The target is a peptidase M23 domain-containing protein from Streptomycetaceae.

Target sequence: MYRTLLLALTAAATWPVLPPTVIHPWAPPATPYGPGHRGIDLAAPPGTPVRAAAAGRVTFAGQVAGQGVLTITLPGTASPPLRTTYEPVRALVKEGSDVTAGQIVATAADTPSHCPDGCLHWGLLRGDIYLNPLLLLHRQAPSRLLPVVGVVEPG

Starting minibinder sequence: MSKEEFKKELKELLNEYKLSEKQKEKVEKDVEDIISNLKKYAYMMKELLTPSRFKKYFVFQIKISEEEAEELAEKMYKLFKKFVKEVLKELQ

Folding the sequences together gives this model.
């Protein structure tokens, strides 16, 4: 008999824009230089609050090819630690800041893009490998269902 | 290649395209922002500096044709790849 252990593995996560409306889904290219999408685009008119998807430390806030990019490193998530990215943004936090999940960390910028009404590109990386950012949202569910929590003791 | 050689090659590359002086100034300024961050953030910047990023930049921010943007982005990426490689060597 198995007992579900409710360990409060409190790594809360959230969509960086609420309510979420996906404009372009995760669609990784078949080849390194092929067509594809290494992240998720969410509808975000300029000024839209952008929230940290998970708790972490701001490790980059600056301009890359004419648009603001914010990167948050997520300690204890992987080796090397996962990084989540947000662009185009006007950062409200500085490099070195610790942030919590759901904290407003930026506003969506008005940088011209393929989204005429504005969108936020949300990325997730481990080292130099792009990952589906939705993995962050599914981590909440898996933490409640870790092998330890799936064990039931007779009782 | 040195930072000065990179900037010279960048100017020569941009002159191959019919860009206004305002467009060239914007590209040079935005590239300077990348360069200024490169030594501190080289490994992260390496993964952010992609042909797709440069193509979107040229289409939507510089506002050149998609065909010219694709060609220029590939050349820009190759130029940056050479420069980033030298910066990463210096960090070792």
């Amino acid at each position: 008999m198995y007992r579900t252990l409710l360990l409060a593995l409190t790594a809360a996560a959230t969509w960086p824009v609420l309510p979420p409306t996906v404009i372009h889904p995760w669609a990784p290219p078949a080849t390194p230089y092929g067509p594809g999408h290494r992240g998720i685009d969410l509808a975000a008119p300029p000024g839209t609050p952008v929230r940290a998807a998970a708790a972490g430390r701001v490790t980059f806030a600056g301009q890359v090819a004419g648009q603001g990019v914010l990167t948050i490193t997520l300690p204890g998530t992987a080796s090397p630690p996962l990084r989540t990215t947000y662009e185009p943004v006007r950062a409200l936090v500085k490099e070195g800041s610790d942030v919590t999940a759901g904290q407003i960390v930026a506003t969506a910028a008005d940088t011209p893009s393929h989204c005429p009404d504005g969108c936020l590109h949300w990325g997730l990386l481990r080292g130099d490998i792009y990952l589906n950012p939705l993995l962050l949202l599914h981590r909440q569910a898996p933490s409640r269902l870790l092998p330890v929590v799936g064990v039931v003791e007779p009782g | 290649m040195s930072k000065e050689e990179f900037k010279k090659e960048l100017k020569e590359l941009l002159n191959e395209y019919k860009l206004s002086e305002k467009q060239k100034e914007k590209v040079e300024k935005d590239v300077e922002d990348i360069i200024s961050n490169l030594k501190k953030y080289a490994y992260m910047m390496k993964e952010l500096l992609t042909p797709s990023r440069f193509k979107k930049y040229f289409v939507f921010q510089i506002k050149i044709s998609e065909e010219e943007a694709e060609e220029l982005a590939e050349k820009m990426y190759k130029l940056f790849k050479k420069f980033v490689k030298e910066v990463l060597k210096e960090l070792q």

All structures and binding effects described here are computed predictions, and none is an experimental finding.

## Variant 1: D30->L/I34->L/F60->R

Would the binder's D30->L/I34->L/F60->R variant be predicted to bind less well than the starting design?

Yes, far less well, so the starting design remains the incumbent. Binder D30 grazes target G66, I34 rests on target A65, and binder F60 lies against the target's P112, S113 and H114 loop. The variant cannot be placed reliably on the target, and no single substitution can be blamed.

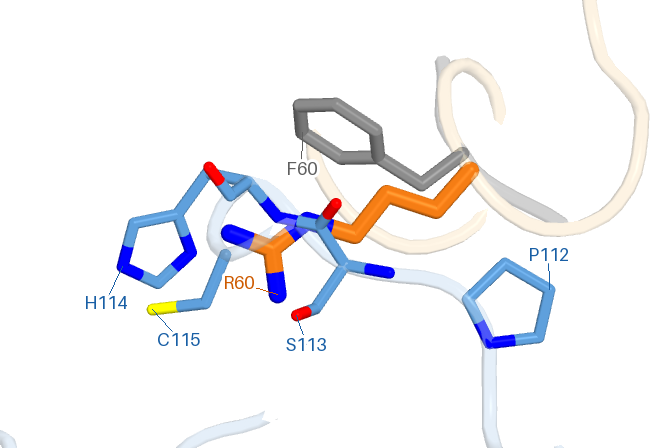
F60->R is overlaid on the earlier pose near target P112, S113, H114 and C115, with the old side chain gray, the new one orange and target residues blue. Throughout, dashed lines are the polar contacts of just the one model drawn; some don't hold up in repeat predictions, and the text doesn't count them.

## Variant 2: N37->Y

Would dropping N37->Y from the panel mean missing a better binder?

Yes, it is predicted to bind better and becomes the incumbent. N37, on the binder's second helix, touches only target F60. Tyrosine keeps that contact, extends along the strand to target G62 and Q63, and hydrogen-bonds to the Q63 backbone. The wider coverage probably outweighs the loss of a backbone hydrogen bond between binder E47 and target Y130.

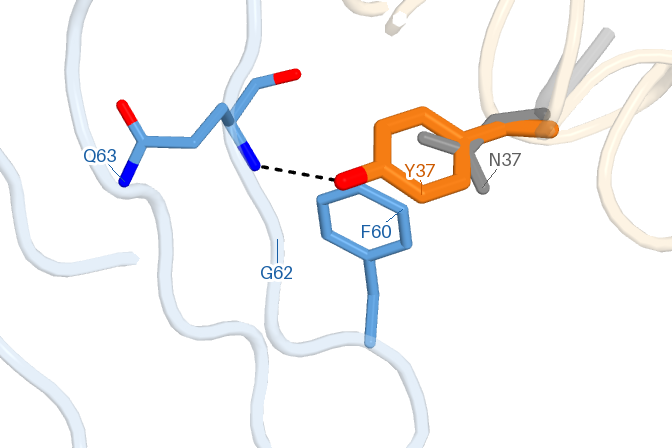
N37->Y is shown with target F60, G62 and Q63.

## Variant 3: D33->F

Would swapping the incumbent for the D33->F variant improve our hit?

No, a large setback is predicted. Binder D33, also on the second helix, lies against target Q63. With phenylalanine there, no dependable complex emerges. A bulky nonpolar ring may be a poor neighbour for this polar residue.

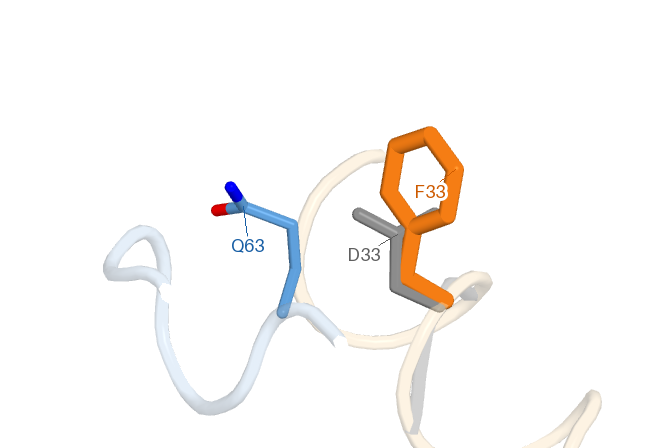
D33->F is shown beside target Q63.

## Variant 4: F60->K

If we introduce F60->K into the binder, should we expect it to improve?

No, expect a steep decline in predicted binding. The phenylalanine, on the third helix, covers target P112, S113 and H114, whereas the lysine variant has no convincing bound arrangement. This loop seems to suit a broad ring better than a flexible, positively charged chain, which also fits the earlier variant carrying arginine here.

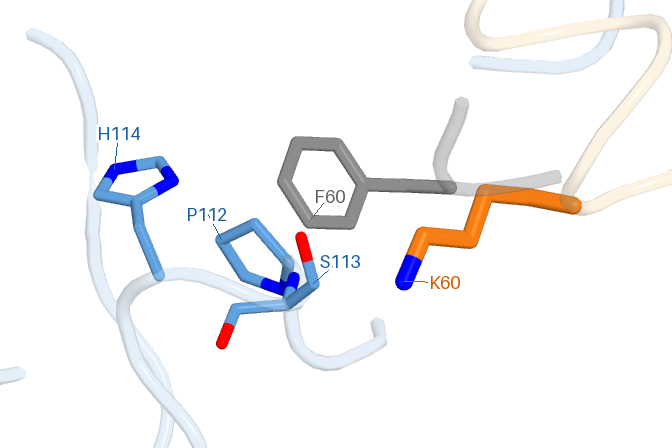
Binder F60->K is shown with target P112, S113 and H114.

## Variant 5: Q61->Y

Would the Q61->Y variant bind the target less well than the incumbent?

Yes, its modelled binding is much weaker. Q61, on the binder's third helix, hydrogen-bonds to the backbone of target A65 and touches G66 and T111. Tyrosine instead meets target Q67, T111 and P112, bonding to T111 and the P112 backbone, while binder F60 loses target S113. The new bonds apparently cannot make up for the contacts they displace.

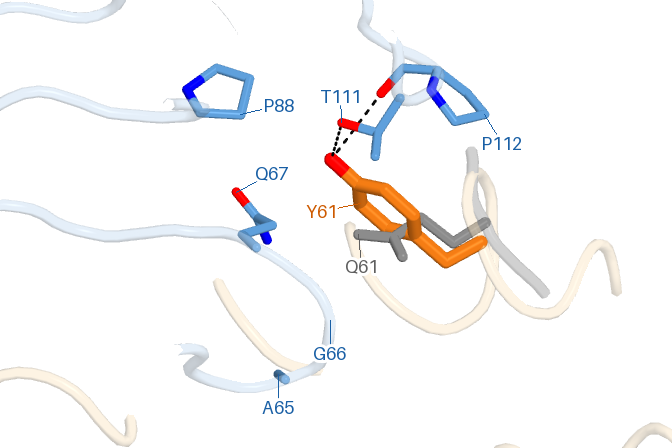
Q61->Y is shown among target A65, G66, Q67, T111 and P112.

## Variant 6: F54->I

Would we overlook a better binder by leaving out F54->I?

No, predicted binding falls sharply. Binder F54, on the third helix, only brushes target A65, yet the isoleucine variant cannot be positioned with confidence. So slight a contact does not explain the result, though the ring might support the binder's own fold.

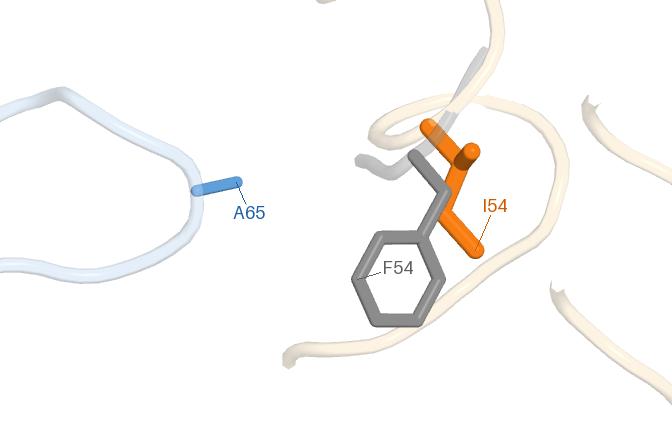
F54->I is shown near target A65.

## Variant 7: D30->Q

Would replacing the incumbent with the D30->Q variant be a step forward?

No, the prediction is a long step back. D30, on the binder's second helix, touches target G66, and the longer glutamine hydrogen-bonds to the backbones of both A65 and G66. Meanwhile, binder Q61 moves its hydrogen bond from target A65 to G66, binder Y57 gains contact with G66, and binder D33 loses target Q63. The added bonds may come at the price of disturbing a better arrangement.

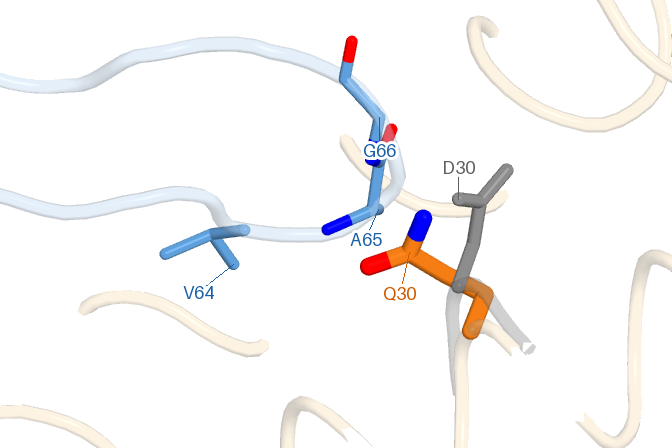
D30->Q is shown with target V64, A65 and G66.

## Variant 8: Y41->H

Should we expect Y41->H to improve the binder?

Yes, an improvement is predicted, and H41 joins Y37 in the incumbent. Like tyrosine, histidine at this second-helix position rests on target F60 and hydrogen-bonds to target E95, although it no longer packs against E95. Elsewhere, a close approach between the negative charges of binder E47 and target D128 disappears. The smaller ring may keep the useful interactions while letting the helix sit more comfortably.

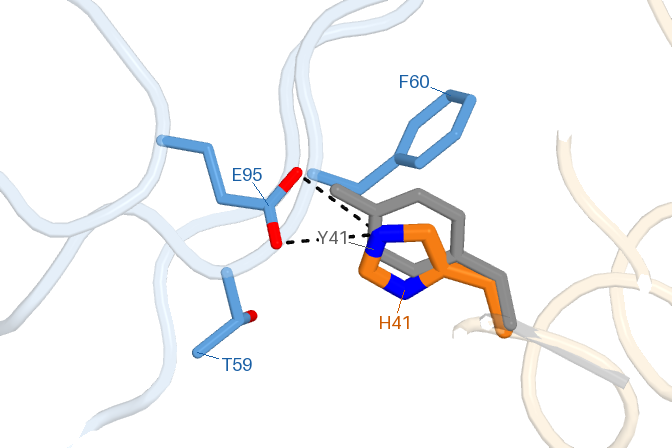
Y41->H is shown with target T59, F60 and E95.

## Variant 9: D30->F/Y57->F/Q61->A

Would D30->F/Y57->F/Q61->A bind more weakly than the incumbent?

Yes, it is predicted to bind far more weakly and yields no trustworthy complex. All three original residues meet the target's A65 and G66 loop: D30 skims it, Y57 lies against it, and Q61 bonds to its backbone. Removing three polar side chains around exposed backbone is plausibly costly, but their effects cannot be separated.

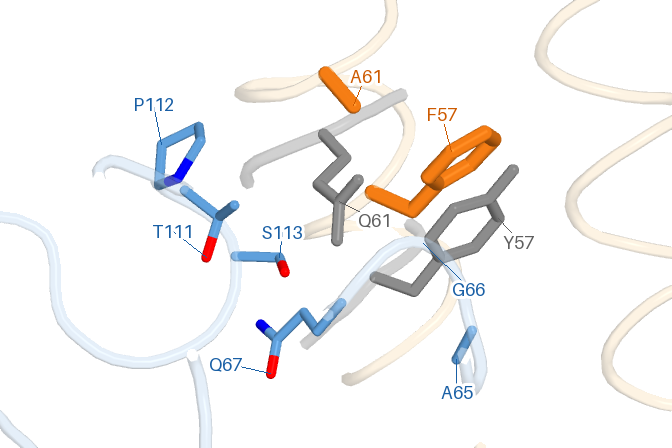
Q61->A and Y57->F are shown with target A65, G66, Q67, T111, P112 and S113.

## Variant 10: E47->V

Would setting E47->V aside mean passing over a variant that beats the incumbent?

No, its computed binding is far worse. In the incumbent, E47 on the second helix forms a salt bridge with target R83 and touches target D128. The valine variant finds no reliable placement, perhaps because it leaves R83 without an acidic partner on the binder.

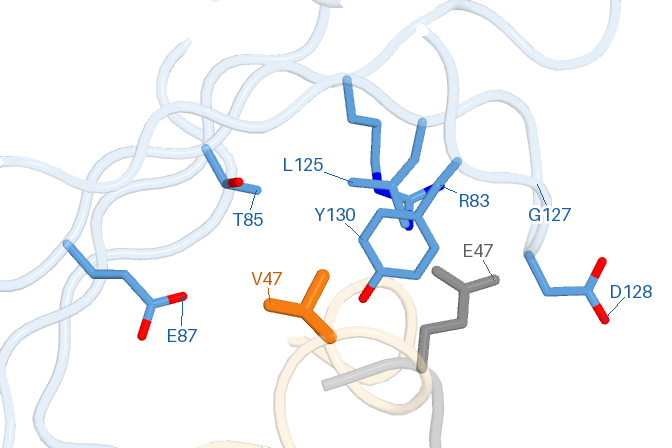
E47->V is overlaid on the earlier pose near target R83, L125, D128 and Y130.

## Variant 11: M44->E

Would trading the incumbent for the M44->E variant improve our hit?

No, it is predicted to be a lateral move, and the incumbent stays. Binder M44, on the second helix, lies across target T59, F60 and T71. Glutamate keeps the latter two contacts, hydrogen-bonds to T71 and forms a salt bridge with target R83. However, binder E47 loses its own bridge to R83 and sits near the like charge of target D128, so gains and losses seem to cancel.

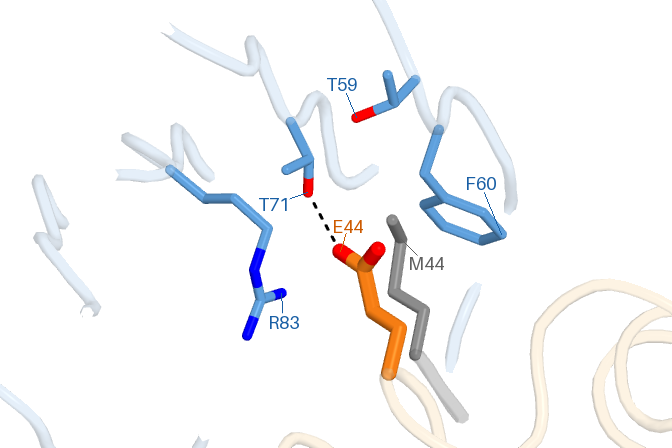
M44->E is shown with target T59, F60, T71 and R83.

## Variant 12: M44->E/E47->V/F60->Y

If we introduce M44->E/E47->V/F60->Y, should we expect a better binder?

Yes, better binding is expected, and all three substitutions enter the incumbent. Binder E44 again engages target T71 and R83, while V47 settles against target L125, D128 and Y130. Binder Y43 now touches target G127 and bonds to the D128 backbone, and binder Y60 covers the same loop residues as phenylalanine.

Neither M44->E nor E47->V helps alone. A likely reading is that E44 takes over the salt bridge, freeing position 47 for an uncharged side chain beside target D128. The share due to F60->Y is unknown.

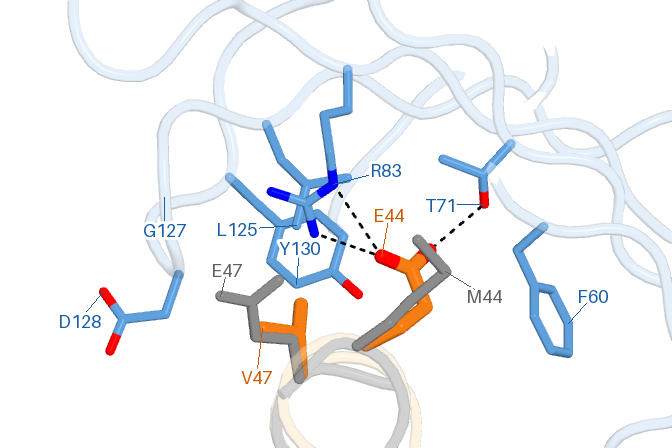
E47->V and M44->E are shown with target F60, T71, R83, L125, G127, D128 and Y130.

## Variant 13: M45->F

Would the M45->F variant hold the target less well than the incumbent?

Yes, it is modelled as a weaker binder. Both side chains contact target F60 and V64 from the second helix. With phenylalanine, though, binder Y37 loses its packing against target Q63, and binder Y43 loses its hold on target G127 and D128. The rigid ring may shift the helix where flexible methionine adapts.

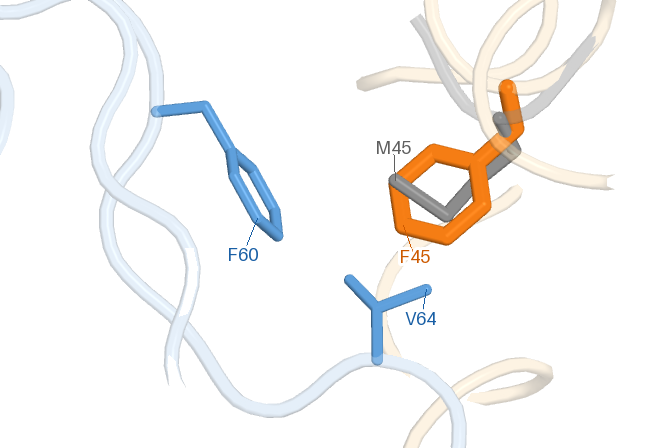
M45->F is shown against target F60 and V64.

## Variant 14: E44->M

Would removing E44->M from the panel cost us a better binder?

No, predicted binding drops heavily, and no credible bound structure remains. Restoring methionine removes the carboxylate that bonds to target T71 and pairs with target R83. This shows that the modelled incumbent depends on E44, and supports the idea that R83 needs an acidic partner at either binder position 44 or 47.

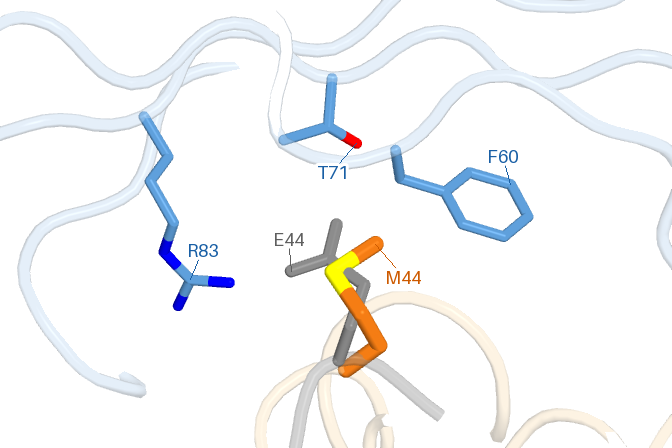
E44->M is shown with target F60, T71 and R83.

## Variant 15: E70->W

Would switching to the E70->W variant improve on the incumbent?

No, predicted binding is about the same, and the substitution is not kept. Neither side chain at this position on the binder's fourth helix makes lasting contact with the target, so the large ring presumably has nothing to grip. Binder V47 loses target Y130 without evident cost.

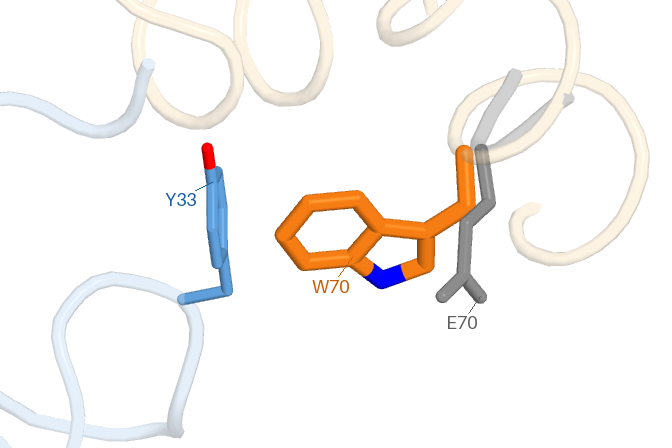
E70->W is shown with target Y33.

## Variant 16: Q61->G

Should we expect the binder to improve with Q61->G?

No, expect a decline in computed binding. Glycine gives up the hydrogen bond to the target A65 backbone and the contacts with target G66 and T111, and it may also loosen the helix. With both a larger and a smaller replacement faring worse, glutamine's reach and amide group appear well matched to this site.

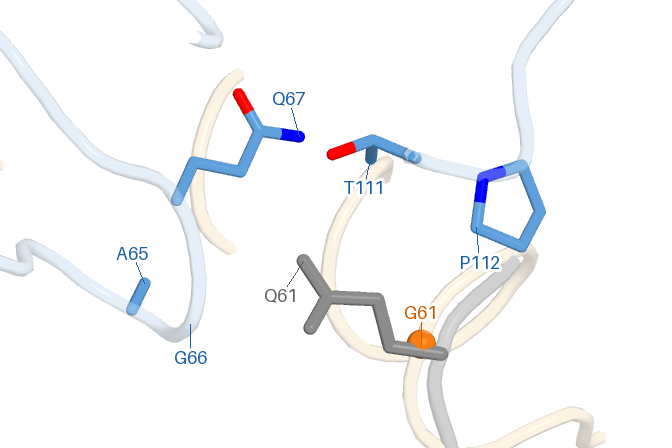
Q61->G is shown with target A65, G66, Q67, T111 and P112.

## Variant 17: K46->Y

Would the K46->Y variant bind less well than the incumbent?

No, it is predicted to bind about as well, and the incumbent stays. Binder K46, on the second helix, forms a salt bridge with target D128, whereas tyrosine makes no persistent contact. The bridge seems to contribute little, as is common for charge pairs exposed to water.

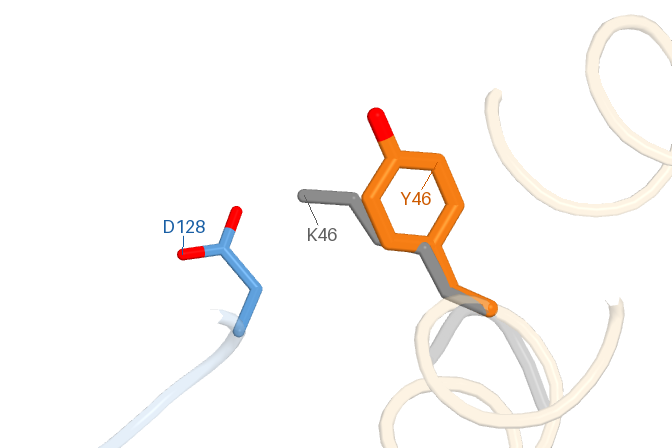
K46->Y is shown beside target D128.

## Variant 18: D30->Y/E44->D/K46->R

Would dropping D30->Y/E44->D/K46->R mean missing a better binder?

No, predicted binding is far poorer, with no well-defined placement, so the incumbent stands. Aspartate keeps the charge of binder E44 but may be too short to reach target T71 and R83. Tyrosine adds bulk where binder D30 just reaches target G66, and arginine replaces the lysine paired with target D128. Any of these could contribute.

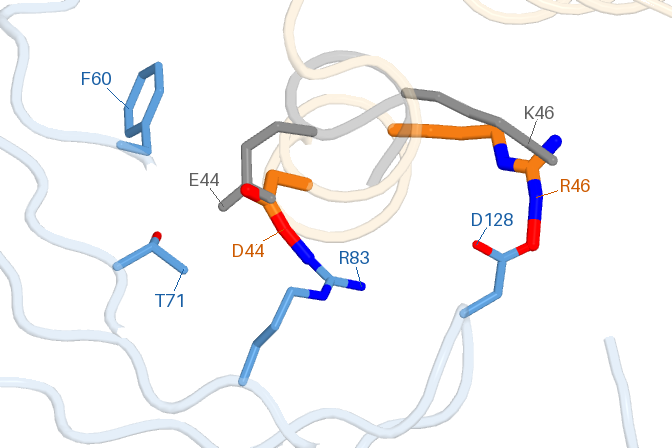
E44->D and K46->R are shown with target F60, T71, R83 and D128.

## The best design

Variant 12 is the best overall. It carries N37->Y/Y41->H/M44->E/E47->V/F60->Y, has a confidently modelled interface, and is predicted to bind far better than the starting design.

Final sequence: MSKEEFKKELKELLNEYKLSEKQKEKVEKDVEDIISYLKKHAYEMKVLLTPSRFKKYFVYQIKISEEEAEELAEKMYKLFKKFVKEVLKELQ

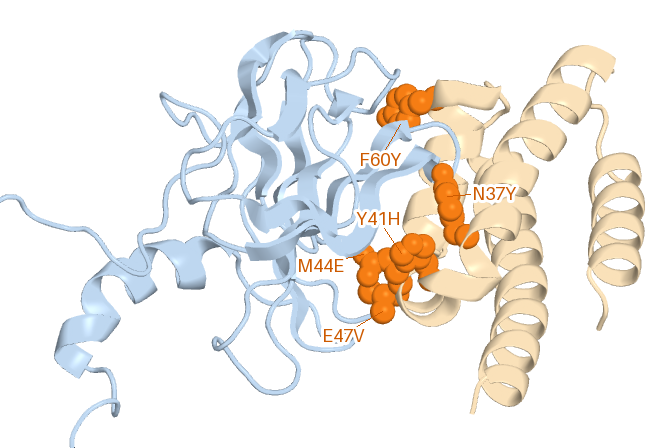
The final complex shows the target in pale blue, the binder in pale orange, and side chains that differ from the start as orange spheres.

## What this target wants from a binder

The predictions favor a helix laid across the target's strand surface around F60. On the binder, that means tyrosine at 37 to reach the target Q63 backbone, a compact hydrogen-bonding ring at 41 for target E95, and flexible methionine at 45. Binder L48 adds nonpolar contact and K40 pairs with target E95, though neither is varied here.

They also favor an acidic partner for target R83. The best arrangement puts glutamate at binder position 44 together with a small nonpolar side chain at 47, facing target L125, D128 and Y130.

On the third helix, the preference is for an aromatic ring at binder position 60, against target P112 to H114, and glutamine at 61, bonded to the target A65 backbone. Binder R53 and Y57 also meet A65, and R53 pairs with target E87.

The predictions argue against leaving target R83 unpaired, putting a positive charge at binder position 60, placing phenylalanine at 33 or 45, and replacing binder D30 or F54 merely because their contacts look slight. Changes at binder positions 46 and 70 make little difference, and extra hydrogen bonds offer no predicted gain in the variants where they displace the bond from binder Q61 to target A65.